# Shaping a nanobody against a peroxiredoxin

The target is a thioredoxin-dependent peroxiredoxin from Chloroflexota.

Target sequence: MVLNLGDKAPDFNLKSTDGSNISLDSLKGNKTILYFYPKDDTPGCTIEACEFRDSNEELQKLNVTVLGVSPDDEESHQQFTNKFGLNFPLLADPGAELAKTYGAWGERERQGKIIVGILRTTFAIDENGYISNIWPKVSPEGHAKEIIDWVKEN

Starting nanobody, numbered sequentially like the target: QVQLVETGGGLVQPGGSLRLSCTASGFTFSDFFMRWVRQAPGKGLEWLSGINKYGDEKTYADSVKGRFTISRDNAKNTLYLQMNSLQPDDTAVYFCAAFGIGRKKKRGIPSIREYWGQGTQVTVSS

Predicted complex (target, then binder):
Amino acid sequence: MVLNLGDKAPDFNLKSTDGSNISLDSLKGNKTILYFYPKDDTPGCTIEACEFRDSNEELQKLNVTVLGVSPDDEESHQQFTNKFGLNFPLLADPGAELAKTYGAWGERERQGKIIVGILRTTFAIDENGYISNIWPKVSPEGHAKEIIDWVKEN
Amino acid sequence: QVQLVETGGGLVQPGGSLRLSCTASGFTFSDFFMRWVRQAPGKGLEWLSGINKYGDEKTYADSVKGRFTISRDNAKNTLYLQMNSLQPDDTAVYFCAAFGIGRKKKRGIPSIREYWGQGTQVTVSS
Repeated sequence: MVLNLGDKAPDFNLKSTDGSNISLDSLKGNKTILYFYPKDDTPGCTIEACEFRDSNEELQKLNVTVLGVSPDDEESHQQFTNKFGLNFPLLADPGAELAKTYGAWGERERQGKIIVGILRTTFAIDENGYISNIWPKVSPEGHAKEIIDWVKEN
Repeated sequence: QVQLVETGGGLVQPGGSLRLSCTASGFTFSDFFMRWVRQAPGKGLEWLSGINKYGDEKTYADSVKGRFTISRDNAKNTLYLQMNSLQPDDTAVYFCAAFGIGRKKKRGIPSIREYWGQGTQVTVSS
């Protein structure tokens, strides 16, 4: 599925790190940064999560909620959160169903083979639940700064 | 324990103004984003306006931009909505809501915390 700017963000209701569910409806009224990453406690995903952790107070001042999404389960998200002191929720996306709906899932080449999996992708969702920006093929380093700069201009 | 109490609703003629207040207790008001939301008869919830923890970043739905002004006084734990140029379509129950992300304990798992008031009726009618 390909989302465009101005599209209504696909609904979700997923289990967060604390065991409770977070839905798109509960996030309306805030800007939301929903970022998809492949797997807890891997080098790129850790850099990305830690940079969002370090930027989270500034983003909250701008009325922005940050949520990470991966296929990992609640227990894995709790371990990842505790290990690195993450201060925002992670959503469990079993089978990568939400990633597929958002278009953060696809084919890539690795060592001469085609593999299918999570594509590191970030979505901005406005206060009314509409897609306001998309960052495909995210490089973890510097991404949180990129988000802050974009939020301040938009 | 946690309470958000809206006041200032009532009956007003078209073109009139009202100021809503929302007084918070049972939580640290200055740590929360605050919102105004309304529900017109027979309709769903409509988000109207939001304000950050410090009161210096404010957002508005297109339907109320230019007519409504959100503000907060963290010393009084109170959120405000100044509503000008009211029209019959503004008739609704108006709710105050608080939204925050944080930990229950120093090293606890982060969660979303959301609190709602009971609402105050605003009626715009001749």

Every structure and binding effect here comes from a computer prediction, and none has been measured.

## CDR1, CDR2 and their surroundings

Problem: What does Asn52→Asp do in the binder's CDR2?

Solution: Predicted binding is reduced, so the starting nanobody remains the working design. Asn52 hydrogen-bonds to the backbone of target Lys61. Aspartate cannot donate such a bond, which may explain the loss, although the mutant's placement is uncertain.

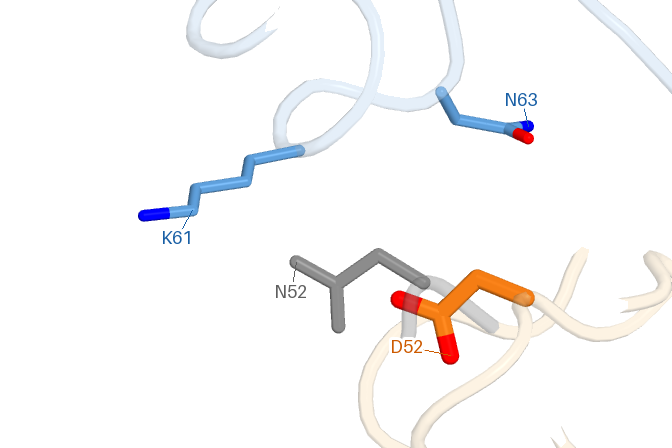
Asn52→Asp beside target Lys61 and Asn63, with the old side chain gray, the new one orange and target residues blue. Each close-up shows one of several predicted models, with close polar atoms joined by dashes; the description keeps to bonds found in a majority of the models.

Problem: How does Arg35→Trp in CDR1 fare?

Solution: It ranks far lower and is dropped. Arg35 hydrogen-bonds to Asn30 and the Lys28 backbone in a target loop. The mutant has no reliable pose, but a rigid indole probably cannot replace arginine's long, flexible hydrogen-bond donor.

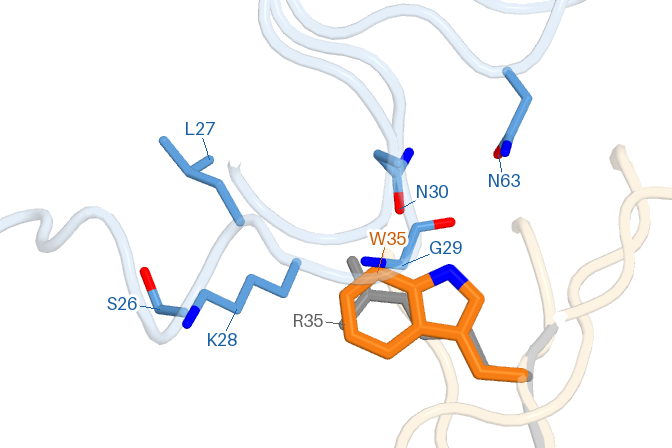
Arg35→Trp laid onto the earlier pose, near target Lys28, Gly29 and Asn30.

Problem: What follows from Lys58→Thr + Lys105→Pro, in CDR2 and CDR3?

Solution: The mutant ranks lower, and both lysines stay. Neither touches the target consistently and the new pose is uncertain, so contacts do not explain this. Lost positive charge or a loop constrained by proline could contribute.

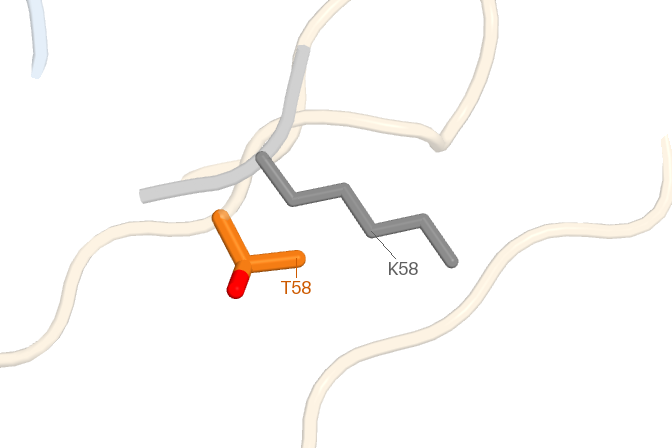
Lys58→Thr, with no target residue close enough to draw.

Problem: Where does Phe33→Ser + Ile109→Leu, in CDR1 and CDR3, rank?

Solution: About level with the working design, which is kept. Phe33 lies against target Gln60 and Asn63, whereas serine hydrogen-bonds to target Asn30. Binder Arg35 loses its own bond to Asn30, while binder Asn52 gains contact with Asn63. Leucine, like isoleucine, touches target Thr17, Asp18 and Gln78. The gains and losses may cancel.

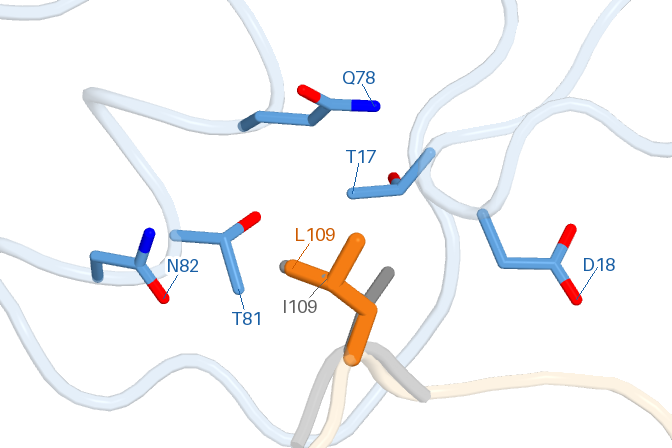
Ile109→Leu near target Thr17, Asp18 and Gln78.

Problem: What about Phe33→Ser + Arg35→His, both in CDR1?

Solution: Predicted binding is sharply reduced, and the pair is discarded. No dependable pose emerges. Histidine may be too short to reach target Lys28 and Asn30 as arginine does. Serine's presence in the previous, neutral mutant casts suspicion on histidine without isolating it.

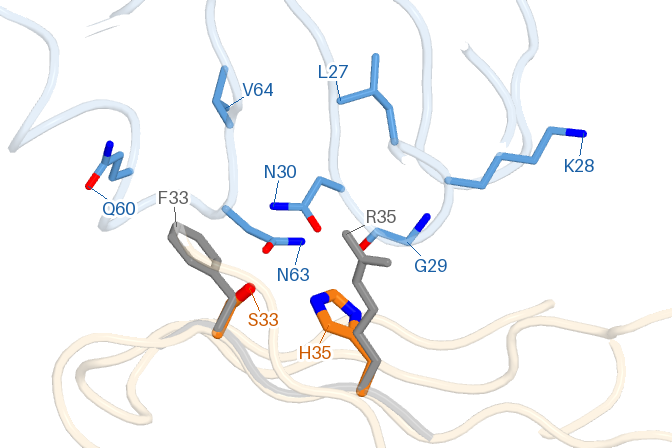
Phe33→Ser + Arg35→His laid onto the earlier pose, near target Lys28, Asn30, Gln60 and Asn63.

Problem: What happens with Glu57→Tyr in the binder's CDR2?

Solution: This mutant ranks far higher and becomes the working design. Glutamate only grazes target Lys61 and Leu62, while tyrosine rests against Leu62 and Asn63, where a helix gives way to a loop. The broad ring probably covers this surface better than a carboxylate, outweighing a lost contact between binder Thr59 and target Glu127.

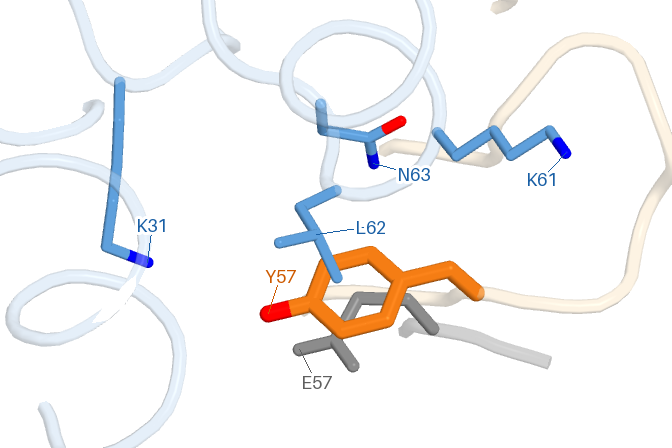
Binder Glu57→Tyr beside target Lys61, Leu62 and Asn63.

## CDR2 and the middle of CDR3

Problem: With Tyr57 in place, what does Asn52→Asp + Ser111→Asn do?

Solution: It greatly reduces predicted binding and is set aside. Asn52 touches target Lys61 and bonds to its backbone, while its own backbone bonds to target Asn63. Ser111 in CDR3 sits against target Asp18. The new contacts are uncertain. Aspartate was already unfavorable alone, but the larger residue at 111 may add to the cost.

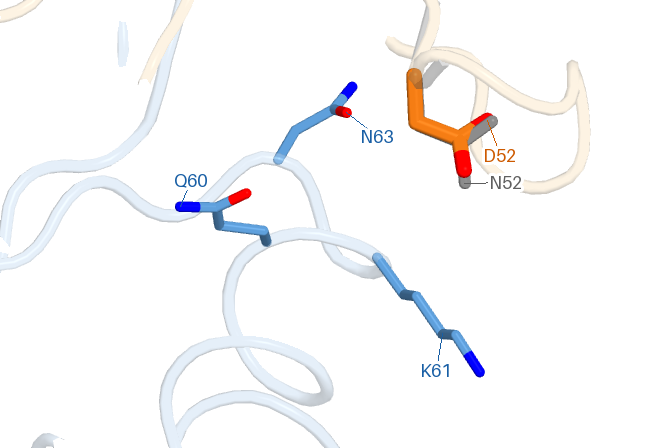
Asn52→Asp laid onto the earlier pose, near target Gln60, Lys61 and Asn63.

Problem: How does Lys53→His + Pro110→Gln compare?

Solution: It ranks far lower, so neither change is kept. Lys53 in CDR2 forms a salt bridge with the target's Glu57, and Pro110 in CDR3 nestles against target Thr81, Asn87 and Phe88. Histidine is mostly uncharged and glutamine is flexible and polar, so either could disturb the fit. The model cannot place this mutant reliably.

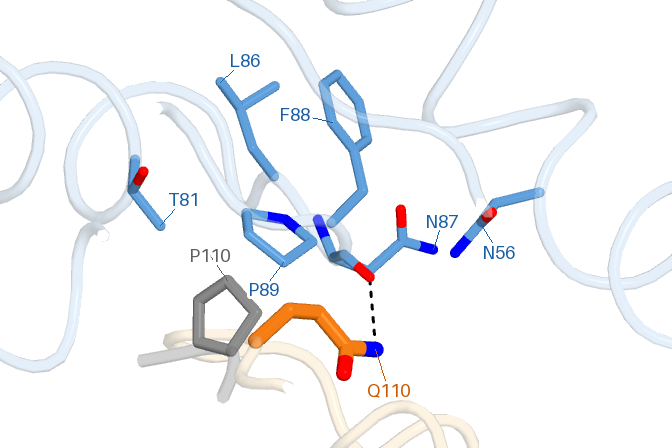
Pro110→Gln near target Asn56, Thr81, Asn87 and Phe88.

Problem: And Pro110→Gln alone?

Solution: Predicted binding again falls steeply, and proline stays. This change therefore suffices for a large loss, leaving the effect of His53 unknown. The pose is again unresolved, but proline's ring plausibly both shapes CDR3 and supplies nonpolar surface against the target loop around Phe88.

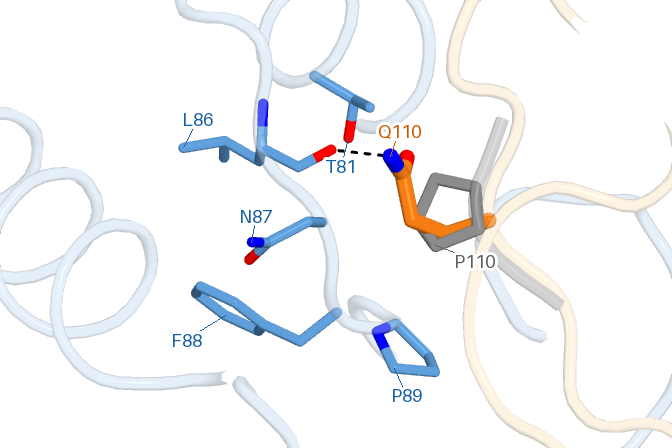
Pro110→Gln beside target Thr81, Asn87 and Phe88.

## Along the CDR3 face

Problem: What is the effect of Tyr57→Ser + Phe99→Met, in CDR2 and CDR3?

Solution: The mutant ranks far lower and is not carried forward. Methionine keeps phenylalanine's contacts with target Leu27 and Asn30, but serine merely brushes target Lys61 and Asn63. Hydrogen bonds also vanish from binder Arg35, Asn52 and Tyr54 to target Asn30, Asn63 and Glu57, respectively. Losing the tyrosine ring is a plausible cause, though the changes are not separated.

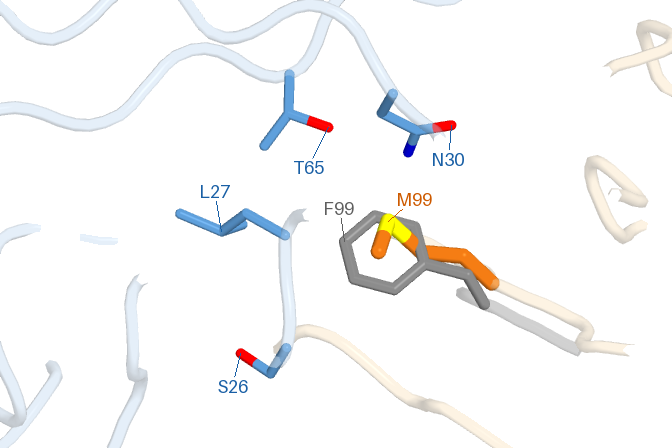
Phe99→Met near target Leu27, Asn30 and Thr65.

Problem: How does Ile109→Leu + Glu114→Asn, both in CDR3, turn out?

Solution: Predicted binding is improved, and both changes enter the working design. Leu109 retains the contacts with target Thr17, Asp18 and Gln78. Glu114 hardly meets target Ser26, whereas Asn114 hydrogen-bonds to its backbone. Binder Phe33 also trades target Gln60 for Asn30, and binder Phe99 gains target Thr65. The amide's ability to donate a bond may matter, but neither change is tested alone.

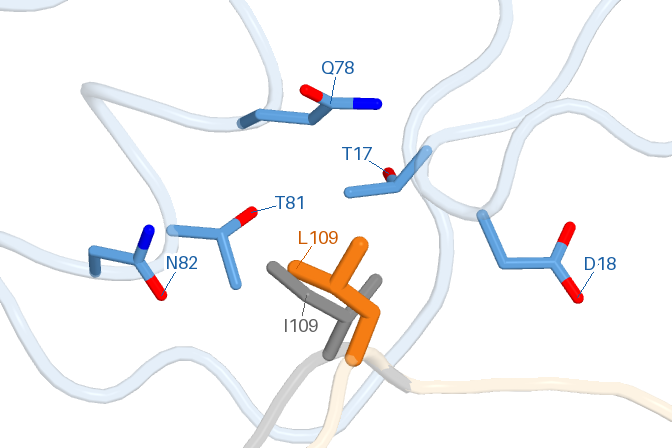
Ile109→Leu beside target Thr17, Asp18 and Gln78.

Problem: What does Ile112→Leu do in CDR3?

Solution: Predicted binding is essentially unchanged, and isoleucine stays. It contacts target Ile22 and Pro89, while leucine keeps only Ile22. Either aliphatic shape seems adequate against this hydrophobic strand residue.

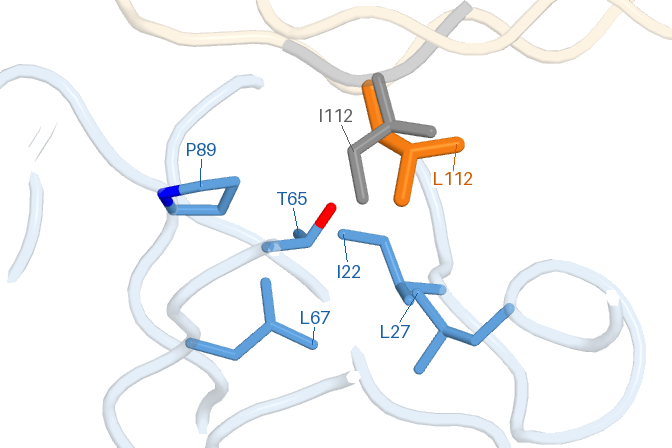
Ile112→Leu near target Ile22, Leu67 and Pro89.

Problem: Where does Phe99→Leu, early in CDR3, land?

Solution: It ranks about the same, so Phe99 is retained. The ring touches target Leu27, Asn30 and Thr65. Leucine reaches only Asn30, but binder Trp47 in the framework gains a hydrogen bond to the backbone of target Gly29, which may compensate.

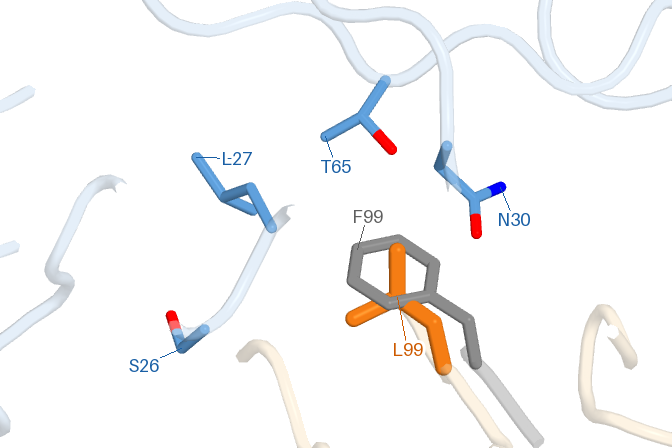
Phe99→Leu beside target Leu27, Asn30 and Thr65.

Problem: What comes of Pro110→Tyr?

Solution: The mutant ranks lower and is dropped. Proline here meets target Thr81, Asn87, Phe88 and Pro89. Tyrosine lies along target Leu86, Asn87 and Phe88, leaving Thr81 to binder Leu109. Since glutamine also loses, proline's compact shape or backbone restraint probably matters more than added surface.

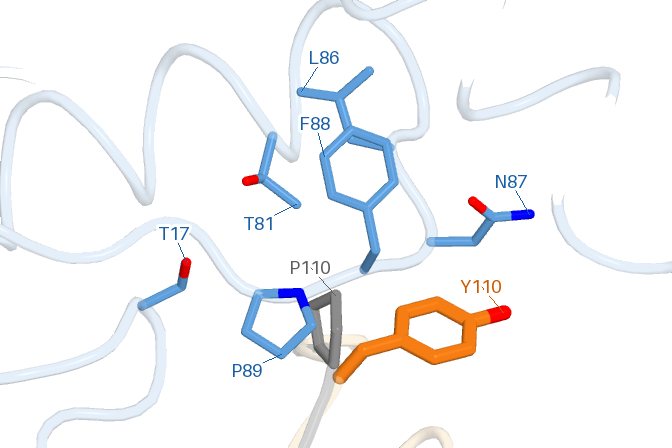
Pro110→Tyr near target Thr81, Leu86, Asn87 and Phe88.

## Around target Ser26, Asn30 and Asn63

Problem: Back in CDR1, how does Phe33→Arg fare?

Solution: It ranks higher and joins the working design. Phenylalanine simply leans on target Asn30 and Asn63. Arginine still lies against Asn63, and it hydrogen-bonds to target Asn30 and Thr65 and to the backbones of target Asn63 and Val64. Its long stem and guanidinium tip appear to suit this polar patch by combining packing with hydrogen bonding.

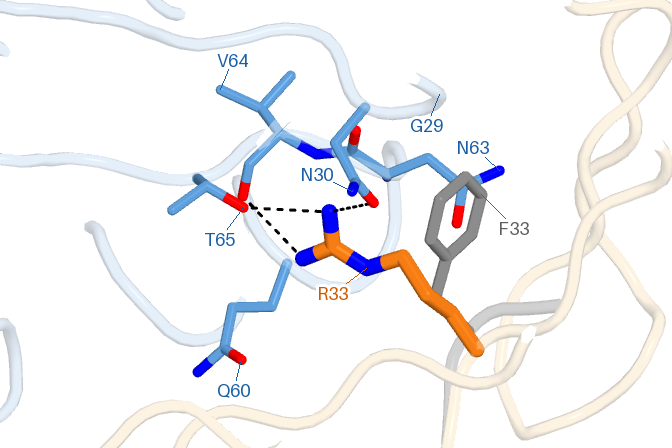
Phe33→Arg among target Asn30, Asn63, Val64 and Thr65.

Problem: What results from Ile51→Thr + Asn114→Asp, in CDR2 and CDR3?

Solution: Predicted binding is reduced, and the working design stands. Either residue at 51 only skims target Asn63. Asp114 loses the bond to the backbone of target Ser26 and, like the original glutamate, makes little contact. This suggests that 114 needs a donor, although an effect of Thr51 cannot be excluded.

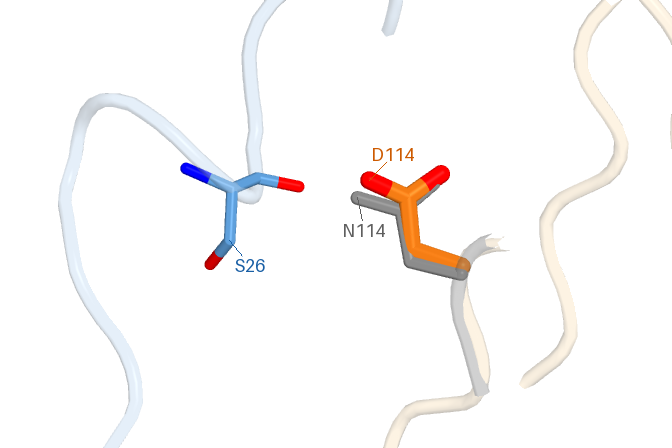
Asn114→Asp beside target Ser26.

## The whole interface

The best design carries Phe33→Arg + Glu57→Tyr + Ile109→Leu + Glu114→Asn. It ranks far higher than the start, with a confidently predicted interface.

Final sequence: QVQLVETGGGLVQPGGSLRLSCTASGFTFSDFRMRWVRQAPGKGLEWLSGINKYGDYKTYADSVKGRFTISRDNAKNTLYLQMNSLQPDDTAVYFCAAFGIGRKKKRGLPSIRNYWGQGTQVTVSS

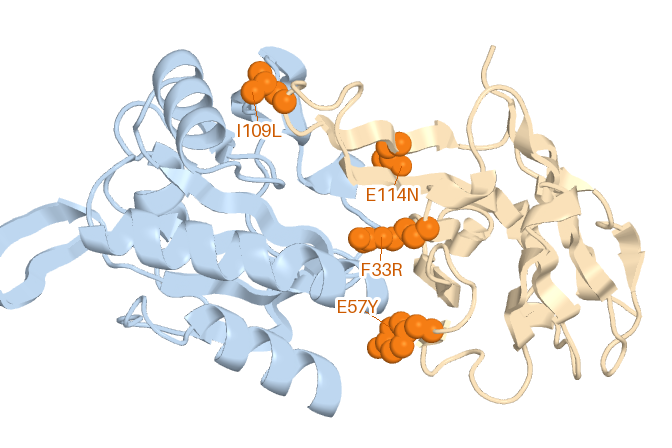
The final complex, with the target pale blue, the binder pale orange and side chains that differ from the start as orange spheres.

The predictions favor hydrogen-bond donors facing the target's exposed backbone: binder Arg33 at target Asn63 and Val64, Arg35 at target Lys28, Asn52 at target Lys61 and probably Asn114 at target Ser26. They also favor tyrosine at 57 over target Leu62 and Asn63, and proline at 110 against target Thr81, Asn87 and Phe88. Binder Trp47, Tyr54 and Ile101 add packing, as do hydrophobic residues at 99, 109 and 112, where leucine appears acceptable.

The same predictions argue against aspartate at 52, aromatic rings in place of Arg35, and glutamine or tyrosine at 110. Paired changes suggest, less firmly, avoiding a small residue at 57, an acid at 114, and the joint replacement of Lys58 and Lys105.